Biochemist: The target is the 41 kDa subunit of the actin-branching Arp2/3 complex from Rhabditida, or possibly one domain of it.

Its sequence is: MVQASVSPPVPHWELGIGSIACHAWNKDRTQIAVSPSNNEIHIFEKSGDCWRSIHILTEHDLLITGIDWAPDTNRIVSCSHDKNAFVWTFDPKQGQWKPELVWIRTKSGSNLCKVVTKRK

The starting binder is a nanobody: QVQLVESGGGLVQAGGSLRLSCAVSGRTDSISLVGWFRQAPGKEREFVAGIKLIRGSTYVADSAKGRFTISRDNAKNSVYLQMDSLKPEDTALYYCAARKLGVPDRRYLASYYAYWGQGTQVTVSS

Modelled complex:
Amino acid sequence: MVQASVSPPVPHWELGIGSIACHAWNKDRTQIAVSPSNNEIHIFEKSGDCWRSIHILTEHDLLITGIDWAPDTNRIVSCSHDKNAFVWTFDPKQGQWKPELVWIRTKSGSNLCKVVTKRK
Amino acid sequence: QVQLVESGGGLVQAGGSLRLSCAVSGRTDSISLVGWFRQAPGKEREFVAGIKLIRGSTYVADSAKGRFTISRDNAKNSVYLQMDSLKPEDTALYYCAARKLGVPDRRYLASYYAYWGQGTQVTVSS
């Protein structure tokens, strides 16, 4: 029924994007992962009074339908209409989020992102 | 830190076939997409085909659809461009290029690719 009220995201004009279809905050709410209704996930970090895009995750081919950010592992899960899910782990040596394709047996319509996060 | 080496170019008659190879070495876990570009004399470099390395999605430019196929051999860290039904207008220097993780999905824009091979010449005679 009522999902716990999503914390108001930063308004899309402060991020310089047209809309926010999906989002997830990291543990400390210092970074936000958002998808602007396309196949990309943009990670923004607040720097002073401004938000700055610091990473773009571009492995999906179609609309992103879900994002989750696991607070304990600091991993991001993404799901898409391309019928794929990825787990993203940050590699500090390269300064990049590294995708790993997820193969999960799940029923159609289930919350794939939550299931993948728990298993990882 | 990624190196790309093309091979397989040559001279072929119109209607013939060639298979180009791109051997990818170095930090291959730092790249997301390998693409083929070509440049004919007097023309700008143009996208031909690309393949995402993790899930294997392929993309082929309209000028090559139905004639060219891109594929990957994970065991050899190689990407292939199979070119069939070649036409004289396919004559060009063909380059393999790699795009890093963490950039926008602008697969057709050469400026978004960080690593380039030296190129292999394809010449299609009438």

Numbering is sequential along each chain, with no antibody scheme. What is the site like?

Structural biologist: The target's loops carry the acidic E40, E59, D61 and D82, while its strands present K98 and the hydrophobic I56, F86, P99 and L101. All structures and outcomes here are a model's predictions, plausible but untested by experiment.

Biochemist: The starting design is our incumbent. What does the swap I54N do in its CDR2?

Structural biologist: Predicted binding is greatly reduced. The binder's I54 rests against target P99, and the mutant has no reliable placement. Asparagine is similar in size but polar, so it probably makes a poor partner for the proline ring.

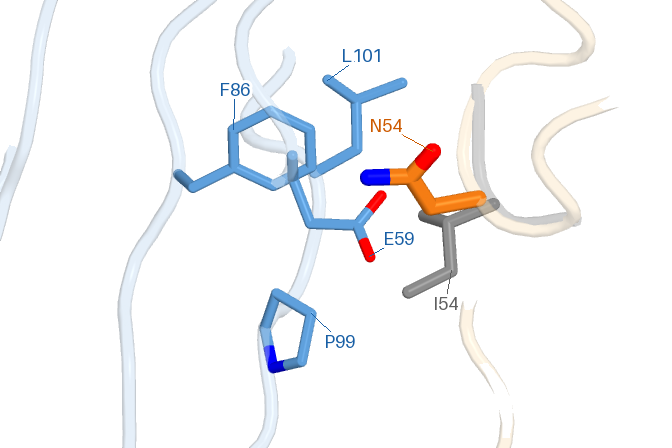
I54N laid onto the incumbent's pose near target F86 and P99, with the old side chain gray, the new one orange and target residues blue. Throughout, dashed lines are the polar contacts of just the one model drawn; some don't hold up in repeat predictions, and the text doesn't count them.

Biochemist: What about D29E/K52N, in CDR1 and CDR2?

Structural biologist: The modelled interaction gets much weaker. Binder D29 forms a salt bridge with target K98, while binder K52 pairs with target D61 and hydrogen-bonds to the backbone of E59 and H60. The new contacts are uncertain. Glutamate keeps its charge, whereas asparagine gives up lysine's charge and reach, but either swap could be responsible.

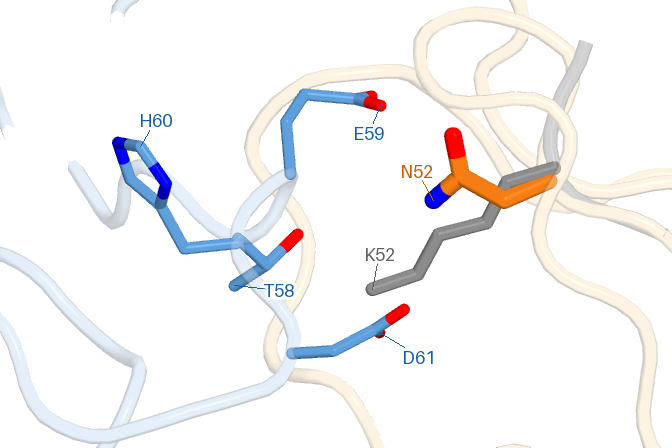
K52N on the incumbent's pose, beside target E59, H60 and D61.

Biochemist: And R27F in CDR1?

Structural biologist: It is far less likely to bind, by the model. Binder R27 lies against target Q94, near the like charge of K98. Removing that repulsion sounds helpful, yet no dependable pose emerges. Perhaps an aromatic ring suits these polar neighbours poorly, though the contacts don't settle it.

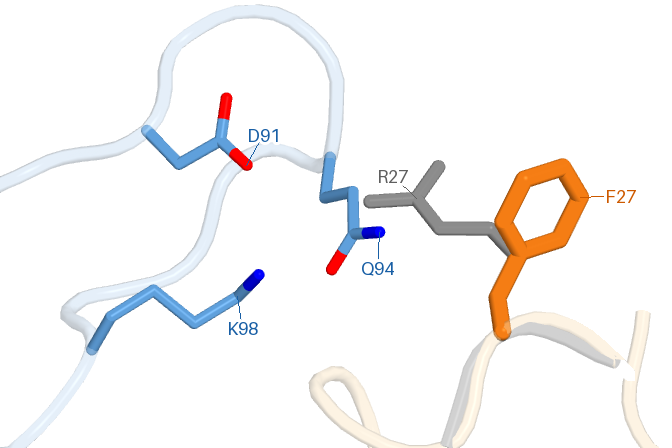
R27F overlaid on the incumbent's pose near target Q94 and K98.

Biochemist: How does Y59D/G102V fare, spanning CDR2 and CDR3?

Structural biologist: Predicted binding is sharply reduced, with no trustworthy pose. Binder Y59 leans on and hydrogen-bonds to target D61, and binder G102 grazes target I56. Aspartate may repel D61, and valine may crowd a loop that needs glycine's flexibility. Their effects can't be separated.

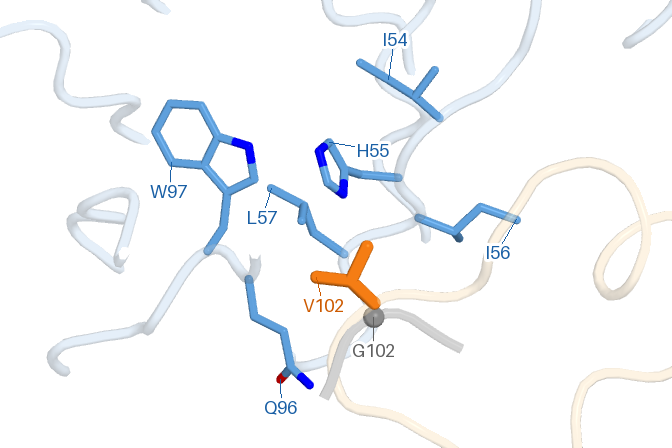
G102V with target I56, L57 and W97.

Biochemist: Suppose CDR3 takes P104Y/D105S?

Structural biologist: That makes the modelled interaction far weaker. Binder P104 sits on target I56, while binder D105 hydrogen-bonds with target N39 and E40 and touches T58. The mutant can't be placed reliably. Losing proline's rigidity could reshape the loop, and serine may be too short to reach N39.

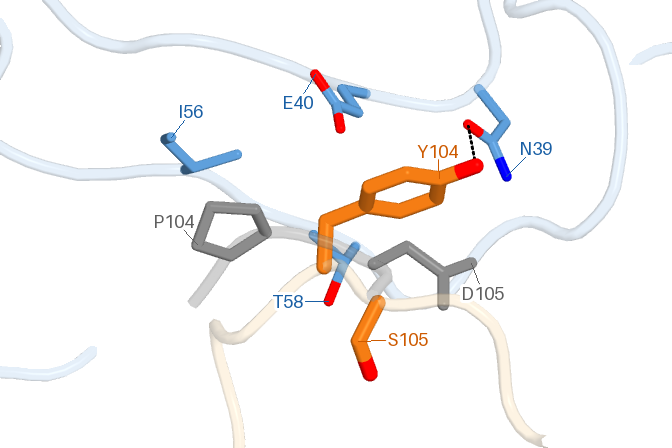
P104Y/D105S with target N39, E40, I56 and T58.

Biochemist: What happens with R55G in CDR2?

Structural biologist: By the model, binding becomes much less likely. Binder R55 makes salt bridges with target D61 and D82 and lies against F86. Glycine has no side chain to occupy that space, which may be why no convincing pose remains.

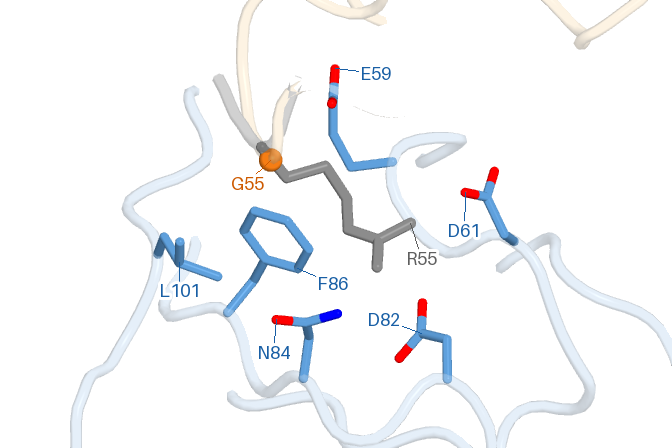
R55G on the incumbent's pose, near target D61, D82 and F86.

Biochemist: And K100N/P104F in CDR3?

Structural biologist: Predicted binding is greatly reduced, and the new geometry is unclear. Binder K100 has no lasting target contact, while P104 meets target I56. Both mutants with an aromatic ring at 104 fare badly, suggesting that compact proline fits better, but each carries a second swap.

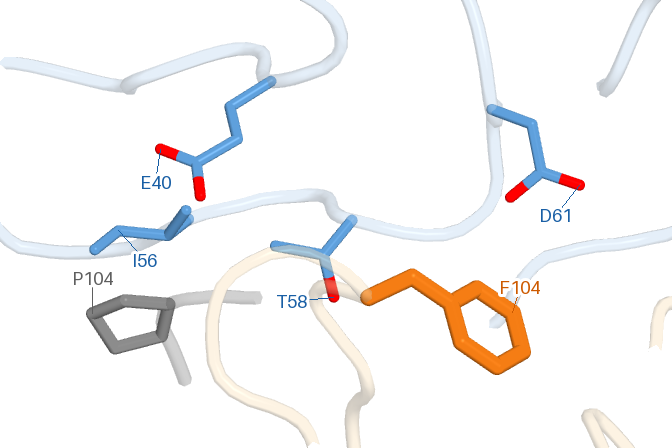
P104F laid onto the incumbent's pose near target I56 and T58.

Biochemist: What does R55D/Y59H do to CDR2?

Structural biologist: The modelled interaction gets much weaker, leaving no credible pose. Aspartate would offer target F86 little cover and bring negative charge toward D61 and D82. Histidine may also miss the hydrogen bond that tyrosine makes to target D61. Either could contribute.

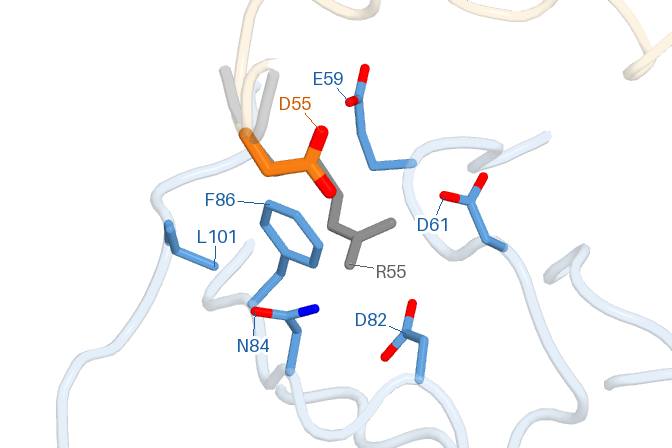
R55D overlaid on the incumbent's pose beside target D61, D82 and F86.

Biochemist: How about D29K/L101T, in CDR1 and CDR3?

Structural biologist: This mutant is less likely to bind, by the model, and its placement is uncertain. Lysine would turn the salt bridge with target K98 into a repulsion. Binder L101 covers target Q96, K98 and P99, which the smaller, more polar threonine may do less well. The starting design remains the incumbent.

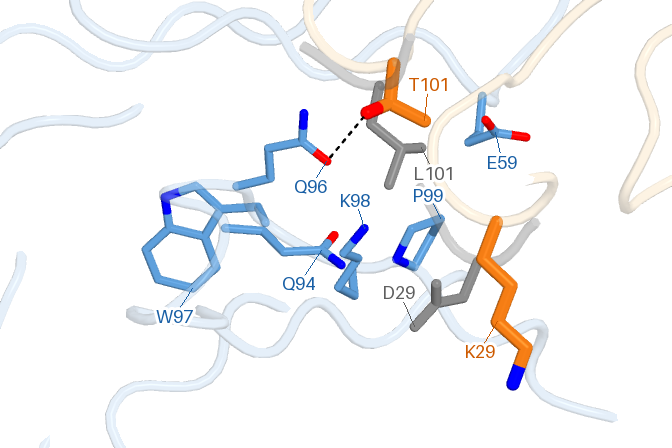
D29K/L101T with target Q96, K98 and P99.

Biochemist: What about K100R/V103G in CDR3?

Structural biologist: Predicted binding is improved, making this the new incumbent. Binder R100 brushes target Q94 and Q96, where lysine has no steady contact. G103 keeps valine's backbone hydrogen bond to target T58 and adds a backbone-to-backbone bond with I56. Glycine plausibly lets the main chain approach more closely, though this pair alone can't assign credit.

Elsewhere, binder D105 settles against target E40 and is no longer near the like-charged D61. Binder K52 loses its bonds to target H60 and D61.

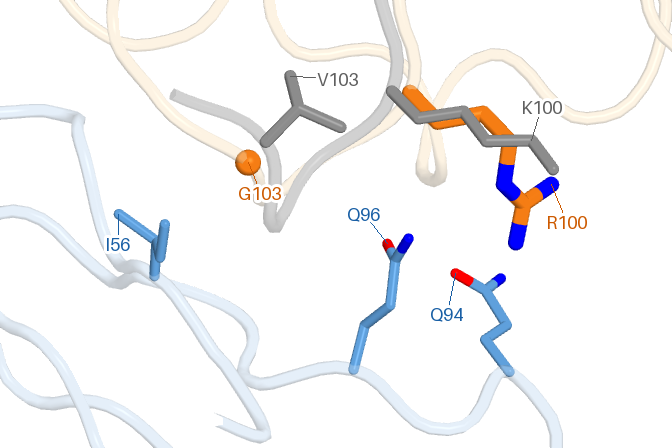
K100R/V103G with target I56, Q94 and Q96.

Biochemist: On that background, what does L33I do in CDR1?

Structural biologist: The modelled interaction gets stronger, and the swap is carried forward. Neither side chain steadily touches the target, so the effect is presumably indirect, perhaps through loop positioning. Binder S32 gains a hydrogen bond to target E59, and binder K52 regains target D61 and the H60 backbone. Hydrogen bonds from binder K52 to target T58 and from binder L101 to target Q96 are lost.

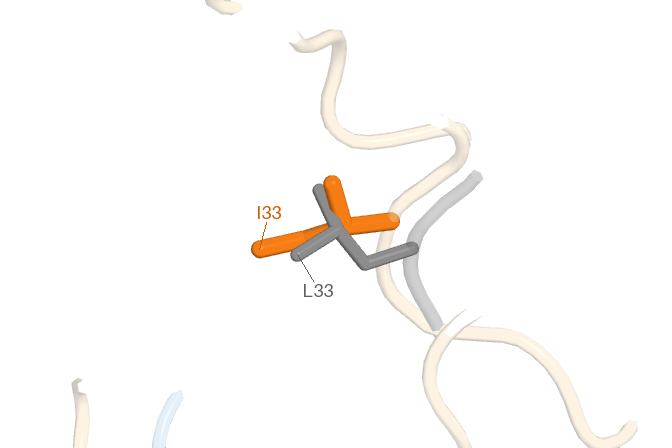
L33I, with no target residue close enough to draw.

Biochemist: And D105Q in CDR3?

Structural biologist: Predicted binding is reduced, so D105 stays. Glutamine still touches target N39, E40 and T58, but trades the N39 hydrogen bond for bonds to the backbone of T58 and H60. Binder K52 shifts its hydrogen bond from target H60 to T58, and binder R107 loses a salt bridge with target D61. The longer side chain seems to unsettle the surrounding network.

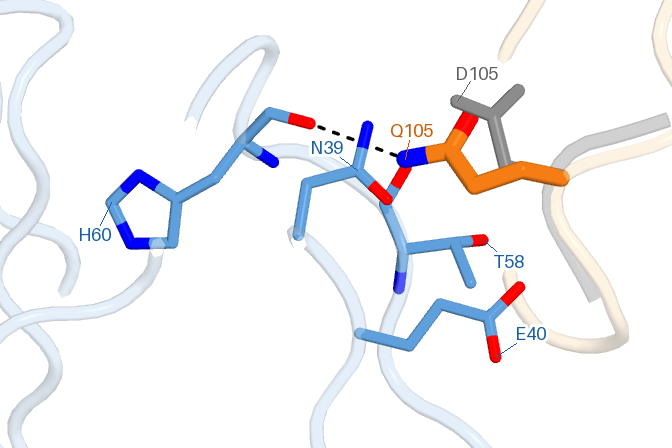
D105Q with target N39, E40, T58 and H60.

Biochemist: How does S32K fare in CDR1?

Structural biologist: It is much less likely to bind, by the model. Serine hydrogen-bonds to target E59, and although lysine could in principle pair with that acid, no reliable pose results. There may be room only for a small side chain.

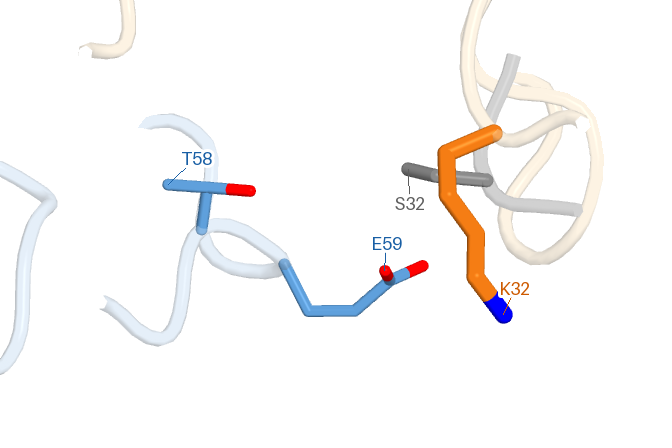
S32K beside target T58 and E59.

Biochemist: What happens with G103T in CDR3?

Structural biologist: The modelled interaction gets weaker, so the incumbent stands. The backbone bond to target T58 survives, but the one to I56 goes, as does binder S32's bond to target E59. Binder R27 and L101 gain contact with target Q94 and Q96, respectively. Threonine is branched like the original valine, and both lack the I56 bond, suggesting that such side chains obstruct it.

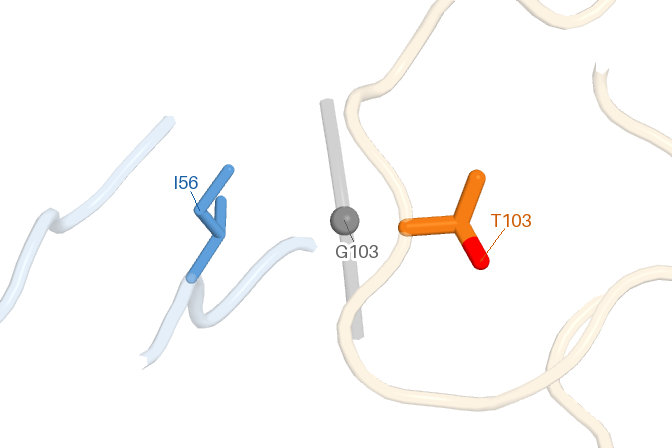
G103T beside target I56.

Biochemist: And R55L in CDR2?

Structural biologist: Predicted binding is improved, and leucine is kept. Arginine's salt bridges with target D61 and D82 and its hydrogen bond to N84 give way to packing against target H60, N84, F86 and L101. Binder I54 now reaches F86 too, although target D61 loses its packing with binder Y59 and its salt bridge with R107. Filling this partly hydrophobic patch apparently matters more than charge, which also fits the results for glycine and aspartate.

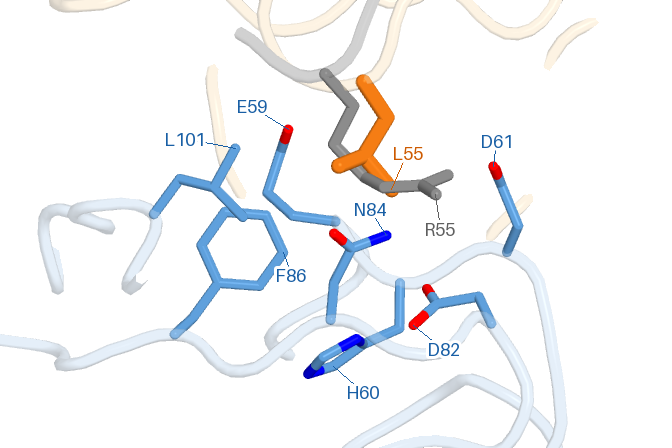
R55L with target H60, D61, D82, N84, F86 and L101.

Biochemist: Which design comes out best overall?

Structural biologist: The one carrying L33I/R55L/K100R/V103G. Its predicted binding is greatly improved over the start, though the modelled interface is only moderately confident.

Its sequence is: QVQLVESGGGLVQAGGSLRLSCAVSGRTDSISIVGWFRQAPGKEREFVAGIKLILGSTYVADSAKGRFTISRDNAKNSVYLQMDSLKPEDTALYYCAARRLGGPDRRYLASYYAYWGQGTQVTVSS

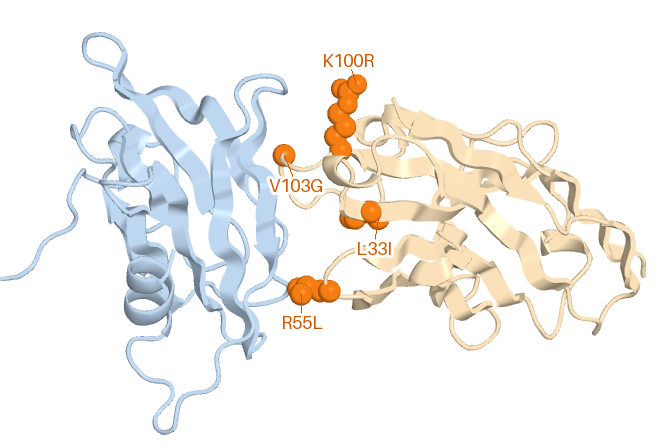
The final complex, with the target pale blue, the binder pale orange and the side chains changed by L33I/R55L/K100R/V103G as orange spheres.

Biochemist: So what does this target want from a binder?

Structural biologist: The predictions favor hydrophobic side chains at binder positions 54 and 55, covering target F86, P99 and L101, with the binder's own L101 against target K98 and P99. Polar partners surround that patch: binder K52, S57 and Y59 engage target D61, a small S32 meets target E59, and an acidic D29 pairs with target K98.

In CDR3, they favor glycine at 103 for backbone bonds to target I56 and T58, proline at 104 against I56, and aspartate at 105 for target N39 and E40. Isoleucine at binder position 33 appears to help indirectly. The preferences at 29, 52, 59, 101 and 104 rest on paired swaps and are less certain, as is any benefit from R100, while S57 is never varied.

The predictions disfavor asparagine at 54, glycine at 55, phenylalanine at 27, longer side chains at 32 and 105, branching at 103, and probably new acids facing target D61.